# Editing a minibinder against an integrase SAM-like domain

Our target is an integrase SAM-like N-terminal domain-containing protein from the Terrabacteria group.

Target sequence: MDLEQLYRKWLVNWQPKHANVNFKKNSWQETTLLAYMNVIKNVVNDLKIEDPSIKQNLFDYSDPKKYTIAYHKIINHSNFKSLQYYPLAKKSLKRYLDFLYDLK

Starting binder: DSPEERARKRRIVRIARRALLLGRRILEEFGGLLSPEAIERTRALIRPAMGIMVKYAKYSDDPDDAEQASEDQ

A model of the two together, with the target as the first chain:
């Protein structure tokens, strides 16, 4: 199973630390999961980043230490906040970081 | 926002979610067969759809949108 599908499975049951138990959701909607996955696959292309040290498809990162370097470059990119889906992008990129550390 | 504006924005969010689903299905099922130009046209559908989902999240009746908004806190 590749990292994209593993991230999808990991996201299905993701909850914030202070999730409200009385407002339950058993799983995220498919389109929400697809949006989070699409960020990881496409944000570098959408920002038009040509830095050769950053992989075009972030699912190609399996080492959380190497991803952390790229992650900071991406979120600090001058056009990052100009993304049409900016708040979603920031959240998805951070969750992929957490996911990679949880794989250990 | 007026009730009519809220209803319109809810419809726009529903359309955006369907466009995202369609675009992702095309890439997953046919991506290896598509030209680079066709792939980029599909991505050009997906990006604004995600933008609309974010921009109008508070107008959705979908519980997922409410949970996504709570992540900002």
């Amino acid at each position: 199973m590749d990292l994209e599908q593993l991230y999808r499975k990991w996201l299905v049951n993701w909850q914030p630390k202070h999730a409200n138990v009385n407002f339950k959701k058993n799983s995220w909607q498919e389109t929400t999961l697809l949006a989070y996955m699409n960020v990881i696959k496409n944000v570098v292309n959408d920002l038009k980043i040509e830095d050769p040290s950053i992989k075009q498809n972030l699912f190609d990162y399996s080492d959380p230490k190497k991803y952390t370097i790229a992650y900071h470059k991406i979120i600090n990119h001058s056009n990052f906040k100009s993304l049409q889906y900016y708040p979603l992008a920031k959240k998805s990129l951070k969750r992929y970081l957490d996911f990679l550390y949880d794989l250990k | 926002d007026s009730p009519e504006e809220r209803a319109r924005k809810r419809r726009i969010v529903r359309i955006a979610r369907r466009a995202l689903l369609l675009g992702r299905r095309i890439l997953e099922e046919f991506g290896g067969l598509l030209s680079p130009e066709a792939i980029e046209r599909t991505r050009a559908l997906i990006r604004p759809a995600m933008g609309i989902m974010v921009k109008y999240a508070k107008y959705s009746d979908d519980p997922d949108d409410a949970e996504q908004a709570s992540e900002d806190q």

Every structure and binding effect here is computed, and none has been tested at the bench.

## M50N + E71Q

We begin with M50N + E71Q, which scores far below the starting binder, our reference until something beats it. In the reference, binder M50 on helix 2 nestles among target A35, N38, Y85 and L88, while binder E71 forms a salt bridge with target K91. The edited binder cannot be placed reliably. A short, polar asparagine probably suits that largely hydrophobic patch poorly, but either edit could be responsible.

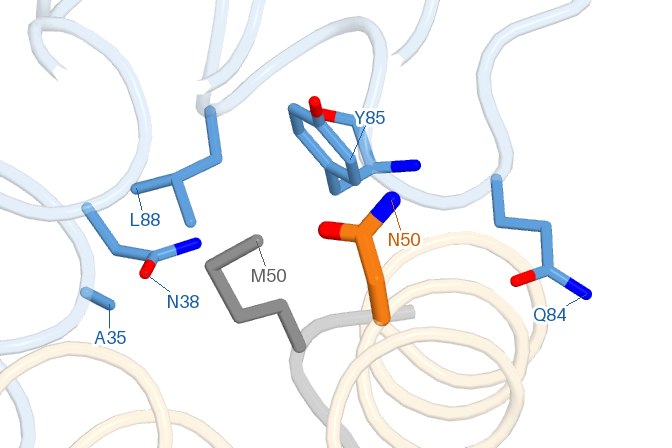
M50N overlaid on the reference pose, with the old side chain gray, the new one orange, and target A35, N38, Q84, Y85 and L88 blue. In every panel, a dashed line is a polar contact in that particular model; the text follows the consensus of the predictions, so the two can differ.

## M50D + E71K

M50D + E71K is predicted to be strongly deleterious, and again no convincing complex emerges. In the old arrangement, the binder would push a carboxylate toward target Y85 and L88 and a positive charge toward target K91. Both look costly, and we cannot separate them.

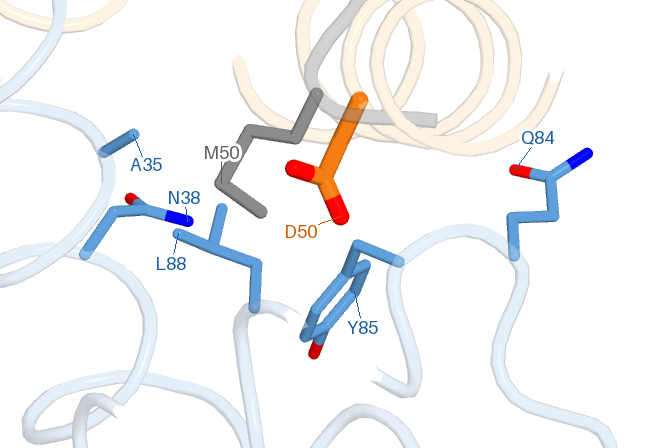
M50D overlaid on the reference pose, among target A35, N38, Y85 and L88.

## R47Y

R47Y scores level with the reference. On binder helix 2, the arginine makes a salt bridge with target D46. Tyrosine instead lies against target D46, Q84 and Y85 and hydrogen-bonds to the Q84 backbone. Elsewhere, binder M50 loses target L88, and binder D72 loses its salt bridge to target K91. Gains and losses seem to cancel, and arginine stays.

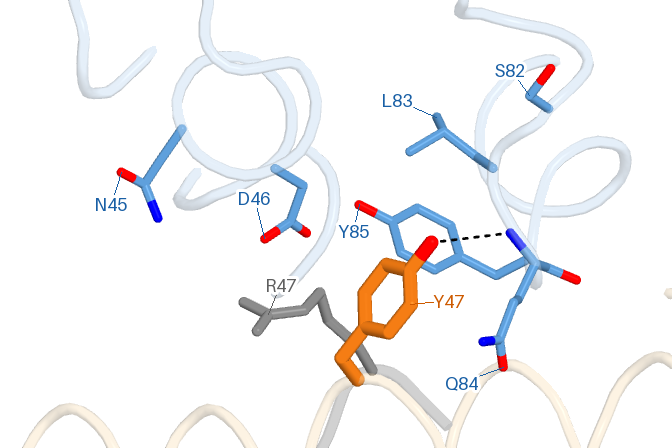
R47Y beside target D46, Q84 and Y85.

## R47H + E67Y

With R47H + E67Y, the design is far less likely to bind, by the model. Histidine, short and mostly uncharged, replaces the salt-bridge partner of target D46, and tyrosine replaces a helix 3 glutamate resting against target F23. Without a dependable structure, we cannot say which matters.

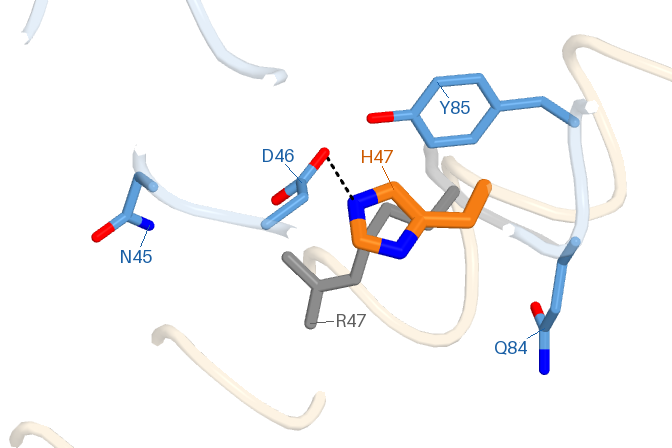
R47H near target N45, D46, Q84 and Y85.

## R17L

R17L underperforms badly in silico. From helix 1, binder R17 hydrogen-bonds to target Q29, T31 and T32. A leucine side chain can make none of those bonds, and the model no longer settles on a binding mode. This lone edit suggests that the arginine's polar network anchors the binder.

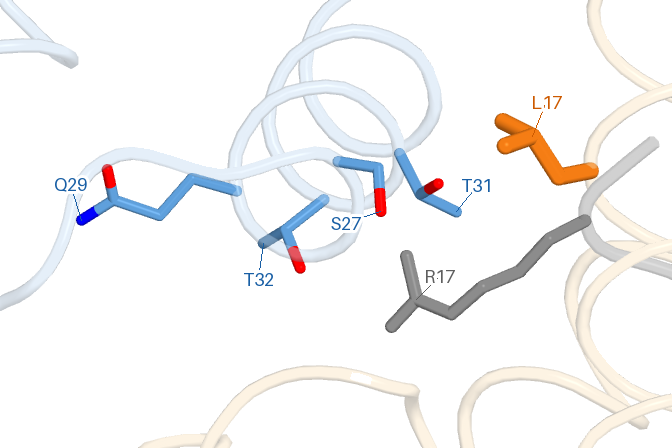
R17L facing target Q29, T31 and T32.

## R25Y

R25Y, farther along helix 1, is predicted to be neutral. The salt bridge to target E30 disappears and tyrosine finds no lasting partner, while binder D64 gains a hydrogen bond to target T32. That bridge appears dispensable, but the reference is unchanged.

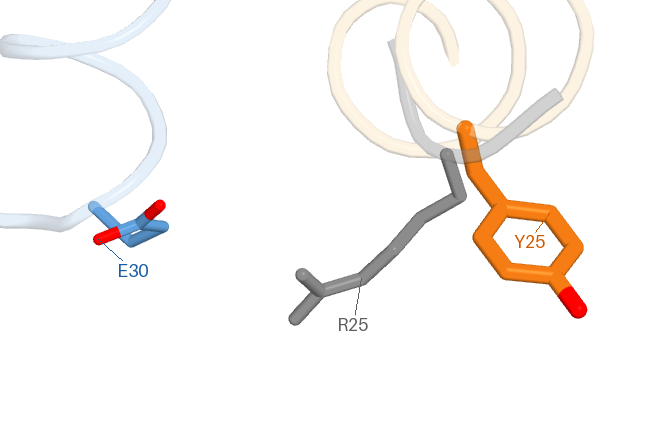
R25Y with target E30.

## D62N

D62N scores above the reference. In the binder loop before helix 3, aspartate hydrogen-bonds to target Q29. Asparagine still touches Q29 but bonds to the backbone of target S27, plausibly because its amide can donate a hydrogen bond. Binder D65, E67 and Q68 also gain contacts with target T32, K91 and F23, respectively, although the bridge to target E30 is lost. We carry D62N forward.

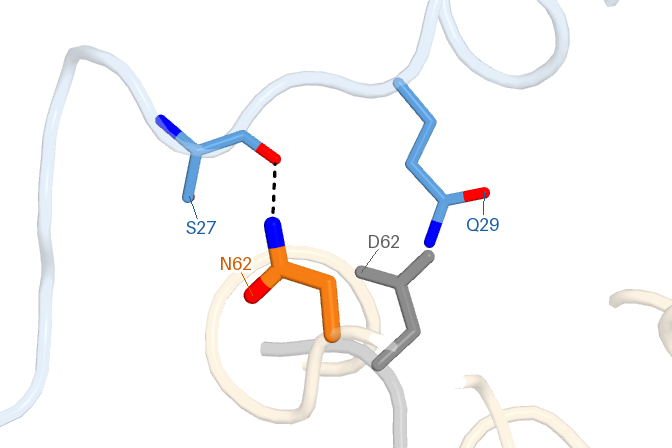
D62N next to target S27 and Q29.

## R17T + E67N

R17T + E67N scores far below the new reference, and its placement is uncertain. Threonine is polar, but probably too short to reproduce arginine's bonds to target Q29, T31 and T32. Binder E67 holds target K91 through its backbone, as asparagine could in principle. Suspicion therefore falls on position 17, though this pair does not isolate it.

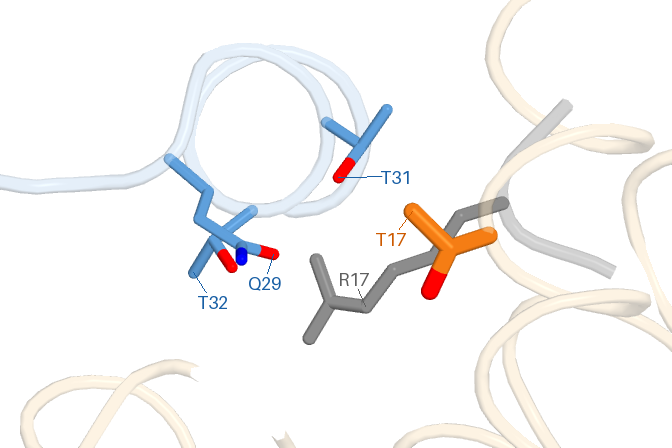
R17T opposite target Q29, T31 and T32.

## D64N

By the model, D64N leaves the design about as likely to bind. On binder helix 3, aspartate only grazes target N22, K24 and S27. Asparagine settles against target F23 and K24 and hydrogen-bonds to the K24 backbone. So added contacts need not bring a predicted gain, and the edit is dropped.

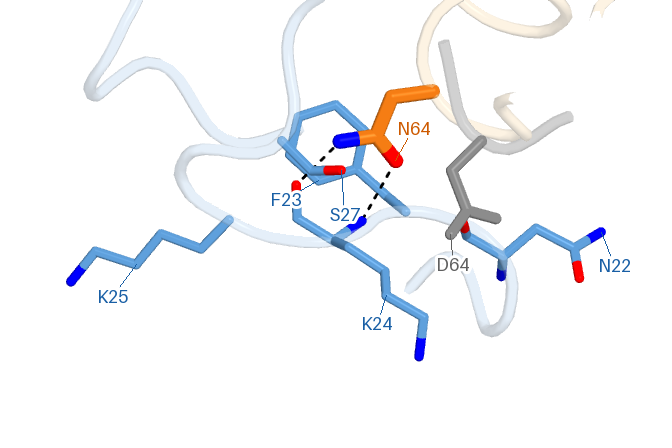
D64N alongside target N22, F23, K24 and S27.

## L20R

For L20R, the prediction is strongly deleterious. Binder L20 on helix 1 lies against T31 and A35 on a target helix, and with arginine there the model finds no trustworthy fit. A close contact with such small residues likely leaves little room for a long, charged side chain.

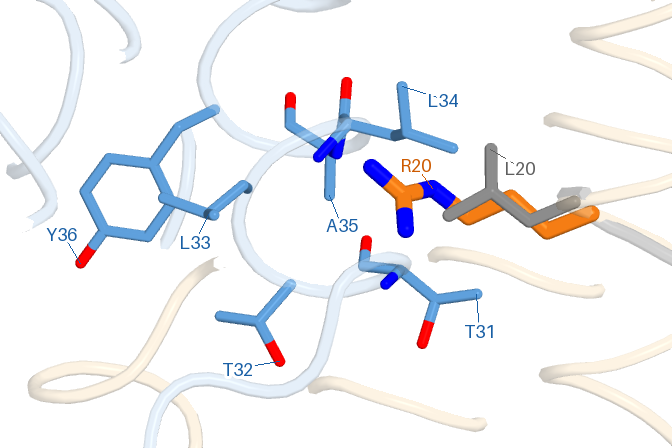
L20R overlaid on the reference pose, against target T31, L34 and A35.

## Q68S

Q68S performs on a par with the reference in silico. Glutamine reaches from binder helix 3 to target F23 and W28, with hydrogen bonds to target Y36 and R95. Serine keeps only Y36 as a partner. Binder M50 and D65 also lose contacts, but new salt bridges from binder E67 to target K91 and R95 may compensate. Glutamine stays.

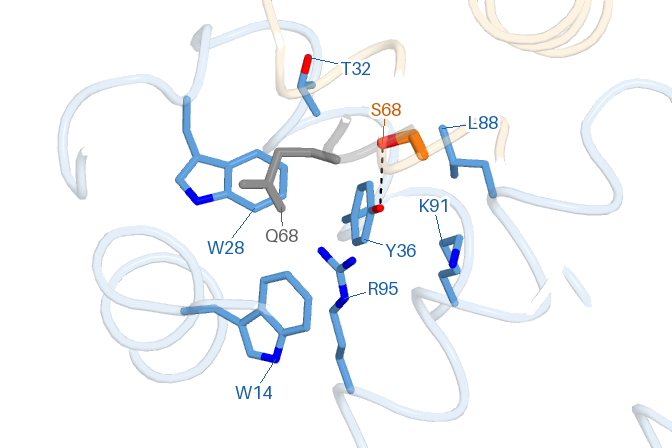
Q68S among target W28, Y36, K91 and R95.

## E71R

E71R makes binding much less likely, by the model. In this reference, E71 in the binder's tail only brushes target K91, so lost contacts hardly explain why the variant has no reliable placement. Repulsion from that lysine is a reasonable guess. The earlier glutamine and lysine variants also removed the negative charge, though both came with M50 edits.

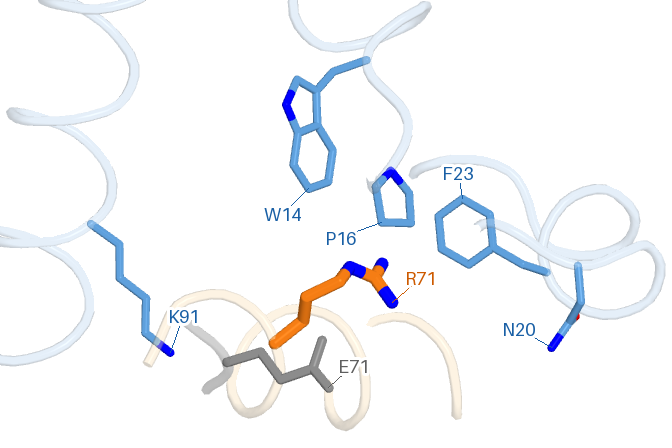
E71R near target W14, F23 and K91.

## A69L

A69L outperforms the reference by a wide margin in silico. Alanine on binder helix 3 scarcely reaches target K91, whereas leucine presses against target T32 and L88. Binder V54 also gains contact with target Y85, though binder D65 and Q68 give up some packing. The larger hydrophobic side chain probably fills unused space beside the central patch. The reference now carries D62N + A69L.

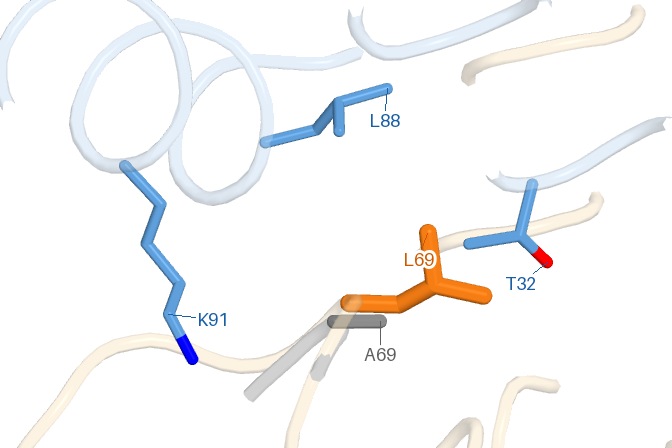
A69L with target T32, L88 and K91.

## R17Y + D64L

R17Y + D64L scores far below that reference. Tyrosine still rests on target Q29 and T31, but arginine's hydrogen bonds are gone. Leucine at binder position 64 trades hydrogen bonds with target S27 for packing against S27 and W28. New packing elsewhere apparently cannot repay these polar losses, and either edit may contribute.

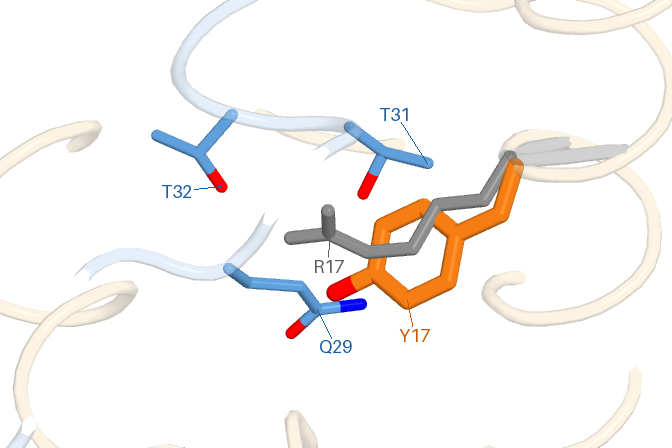
R17Y against target Q29, T31 and T32.

## N62S + E67Y

N62S + E67Y is predicted to be beneficial. Serine gives up asparagine's hydrogen bonds to target S27. Tyrosine keeps the backbone bond to target K91 and adds contact with target W14 and F23. Elsewhere, binder D64 engages target F23 and K24, and binder R24 exchanges its bridge with target E4 for a hydrogen bond to target N38.

Aromatic packing is an attractive explanation, but neither edit is tested alone. Recall that E67Y fares poorly alongside R47H, which points to the histidine or the different background in that design. Both edits join the reference.

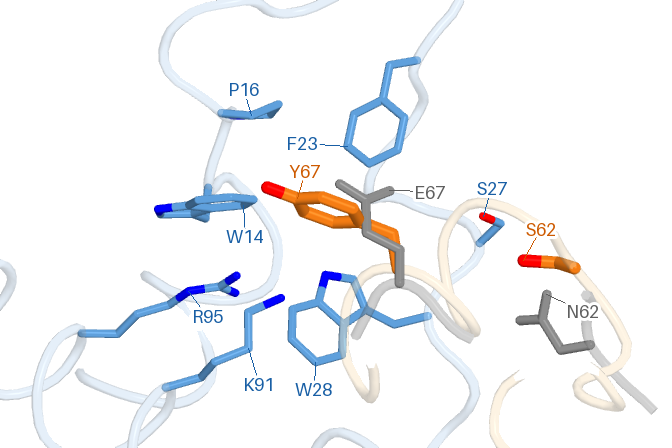
N62S + E67Y with target W14, F23, S27 and K91.

## E28D

E28D scores about the same as the reference. Glutamate on binder helix 1 sits near the like charge of target E4, while the shorter aspartate forms a salt bridge with target K41. That looks favorable, but surface charges are often screened by water, which may explain the flat result. It is not kept.

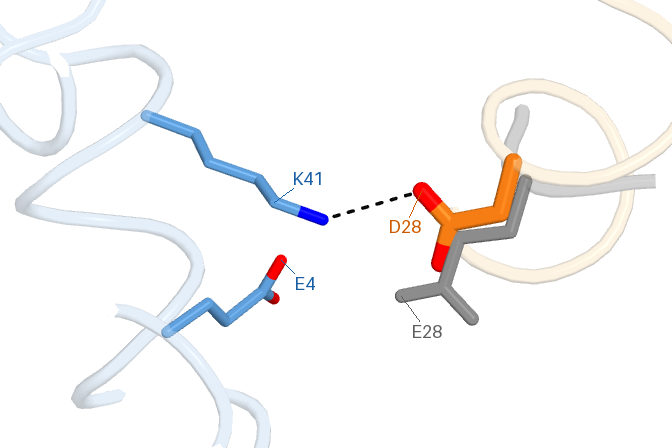
E28D with target E4 and K41.

## P48N + D61S

The prediction for P48N + D61S is neutral. Proline on binder helix 2 hardly meets target Q84, and asparagine hydrogen-bonds to it. In the binder loop, serine adds hydrogen bonds to target Q29, which aspartate simply rests against. Meanwhile, binder R24 regains target E4 but loses N38, and binder R43 loses its bond to target N42. The exchange seems even, and the reference stands.

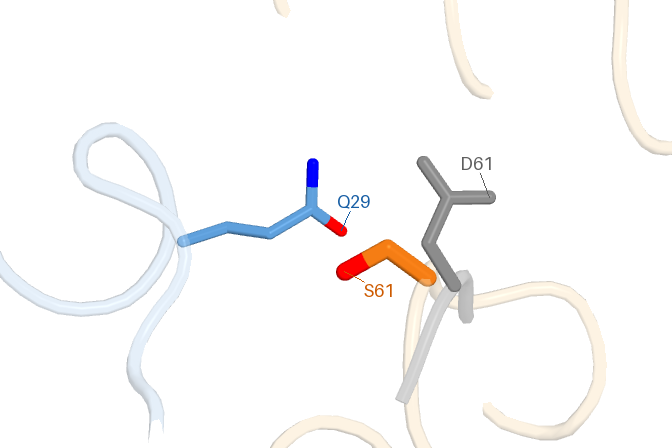
D61S beside target Q29.

## R17S

R17S underperforms the reference in silico. Serine touches target T31 but makes none of arginine's hydrogen bonds to target Q29, T31 and T32, and binder D65 loses its packing against T32. The drop is milder than for the other designs edited here, for reasons the contacts leave unclear. Arginine stays.

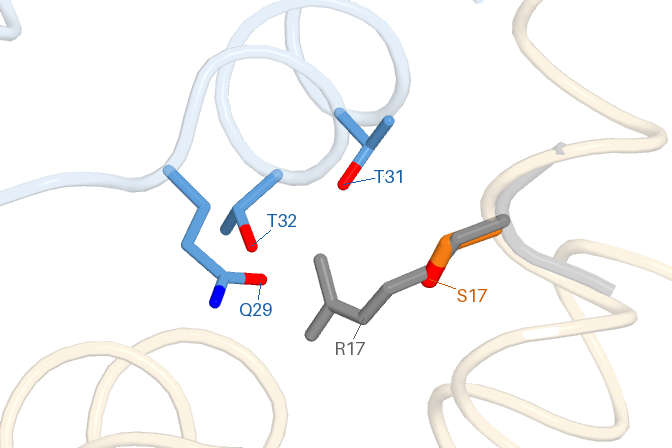
R17S near target Q29, T31 and T32.

## D62S + E67Y + A69L

Our best design overall differs from the starting binder by D62S + E67Y + A69L. It scores far above the start, with a confidently modeled interface.

Its sequence: DSPEERARKRRIVRIARRALLLGRRILEEFGGLLSPEAIERTRALIRPAMGIMVKYAKYSDSPDDAYQLSEDQ

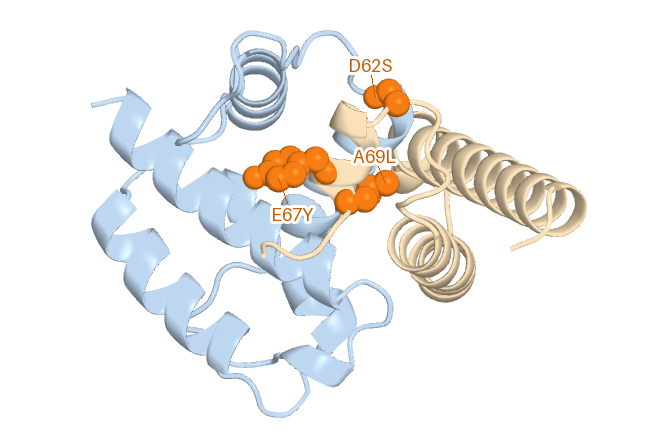
The whole complex, with the target pale blue, the binder pale orange, and the D62S, E67Y and A69L side chains as orange spheres.

So what does this target want? On binder helix 1, the predictions favor arginine at 17, bonding to target Q29, T31 and T32, and leucine at 20 against target T31 and A35. On helix 2, hydrophobic M50 and V54 cover the patch around target Y85 and L88, although M50 is edited only in pairs and V54 never.

On helix 3, they favor leucine at 69 by target T32, the clearest single gain. They also favor tyrosine at 67 against target W14 and F23, at least together with serine at 62, a loop position where an uncharged polar residue seems preferable to aspartate. Binder positions 25, 28, 47 and 68 each tolerate a single edit without predicted gain.

The predictions argue against replacing binder R17, putting charge at 20 or short polar residues at 50, and bringing a positive side chain at 71 toward target K91.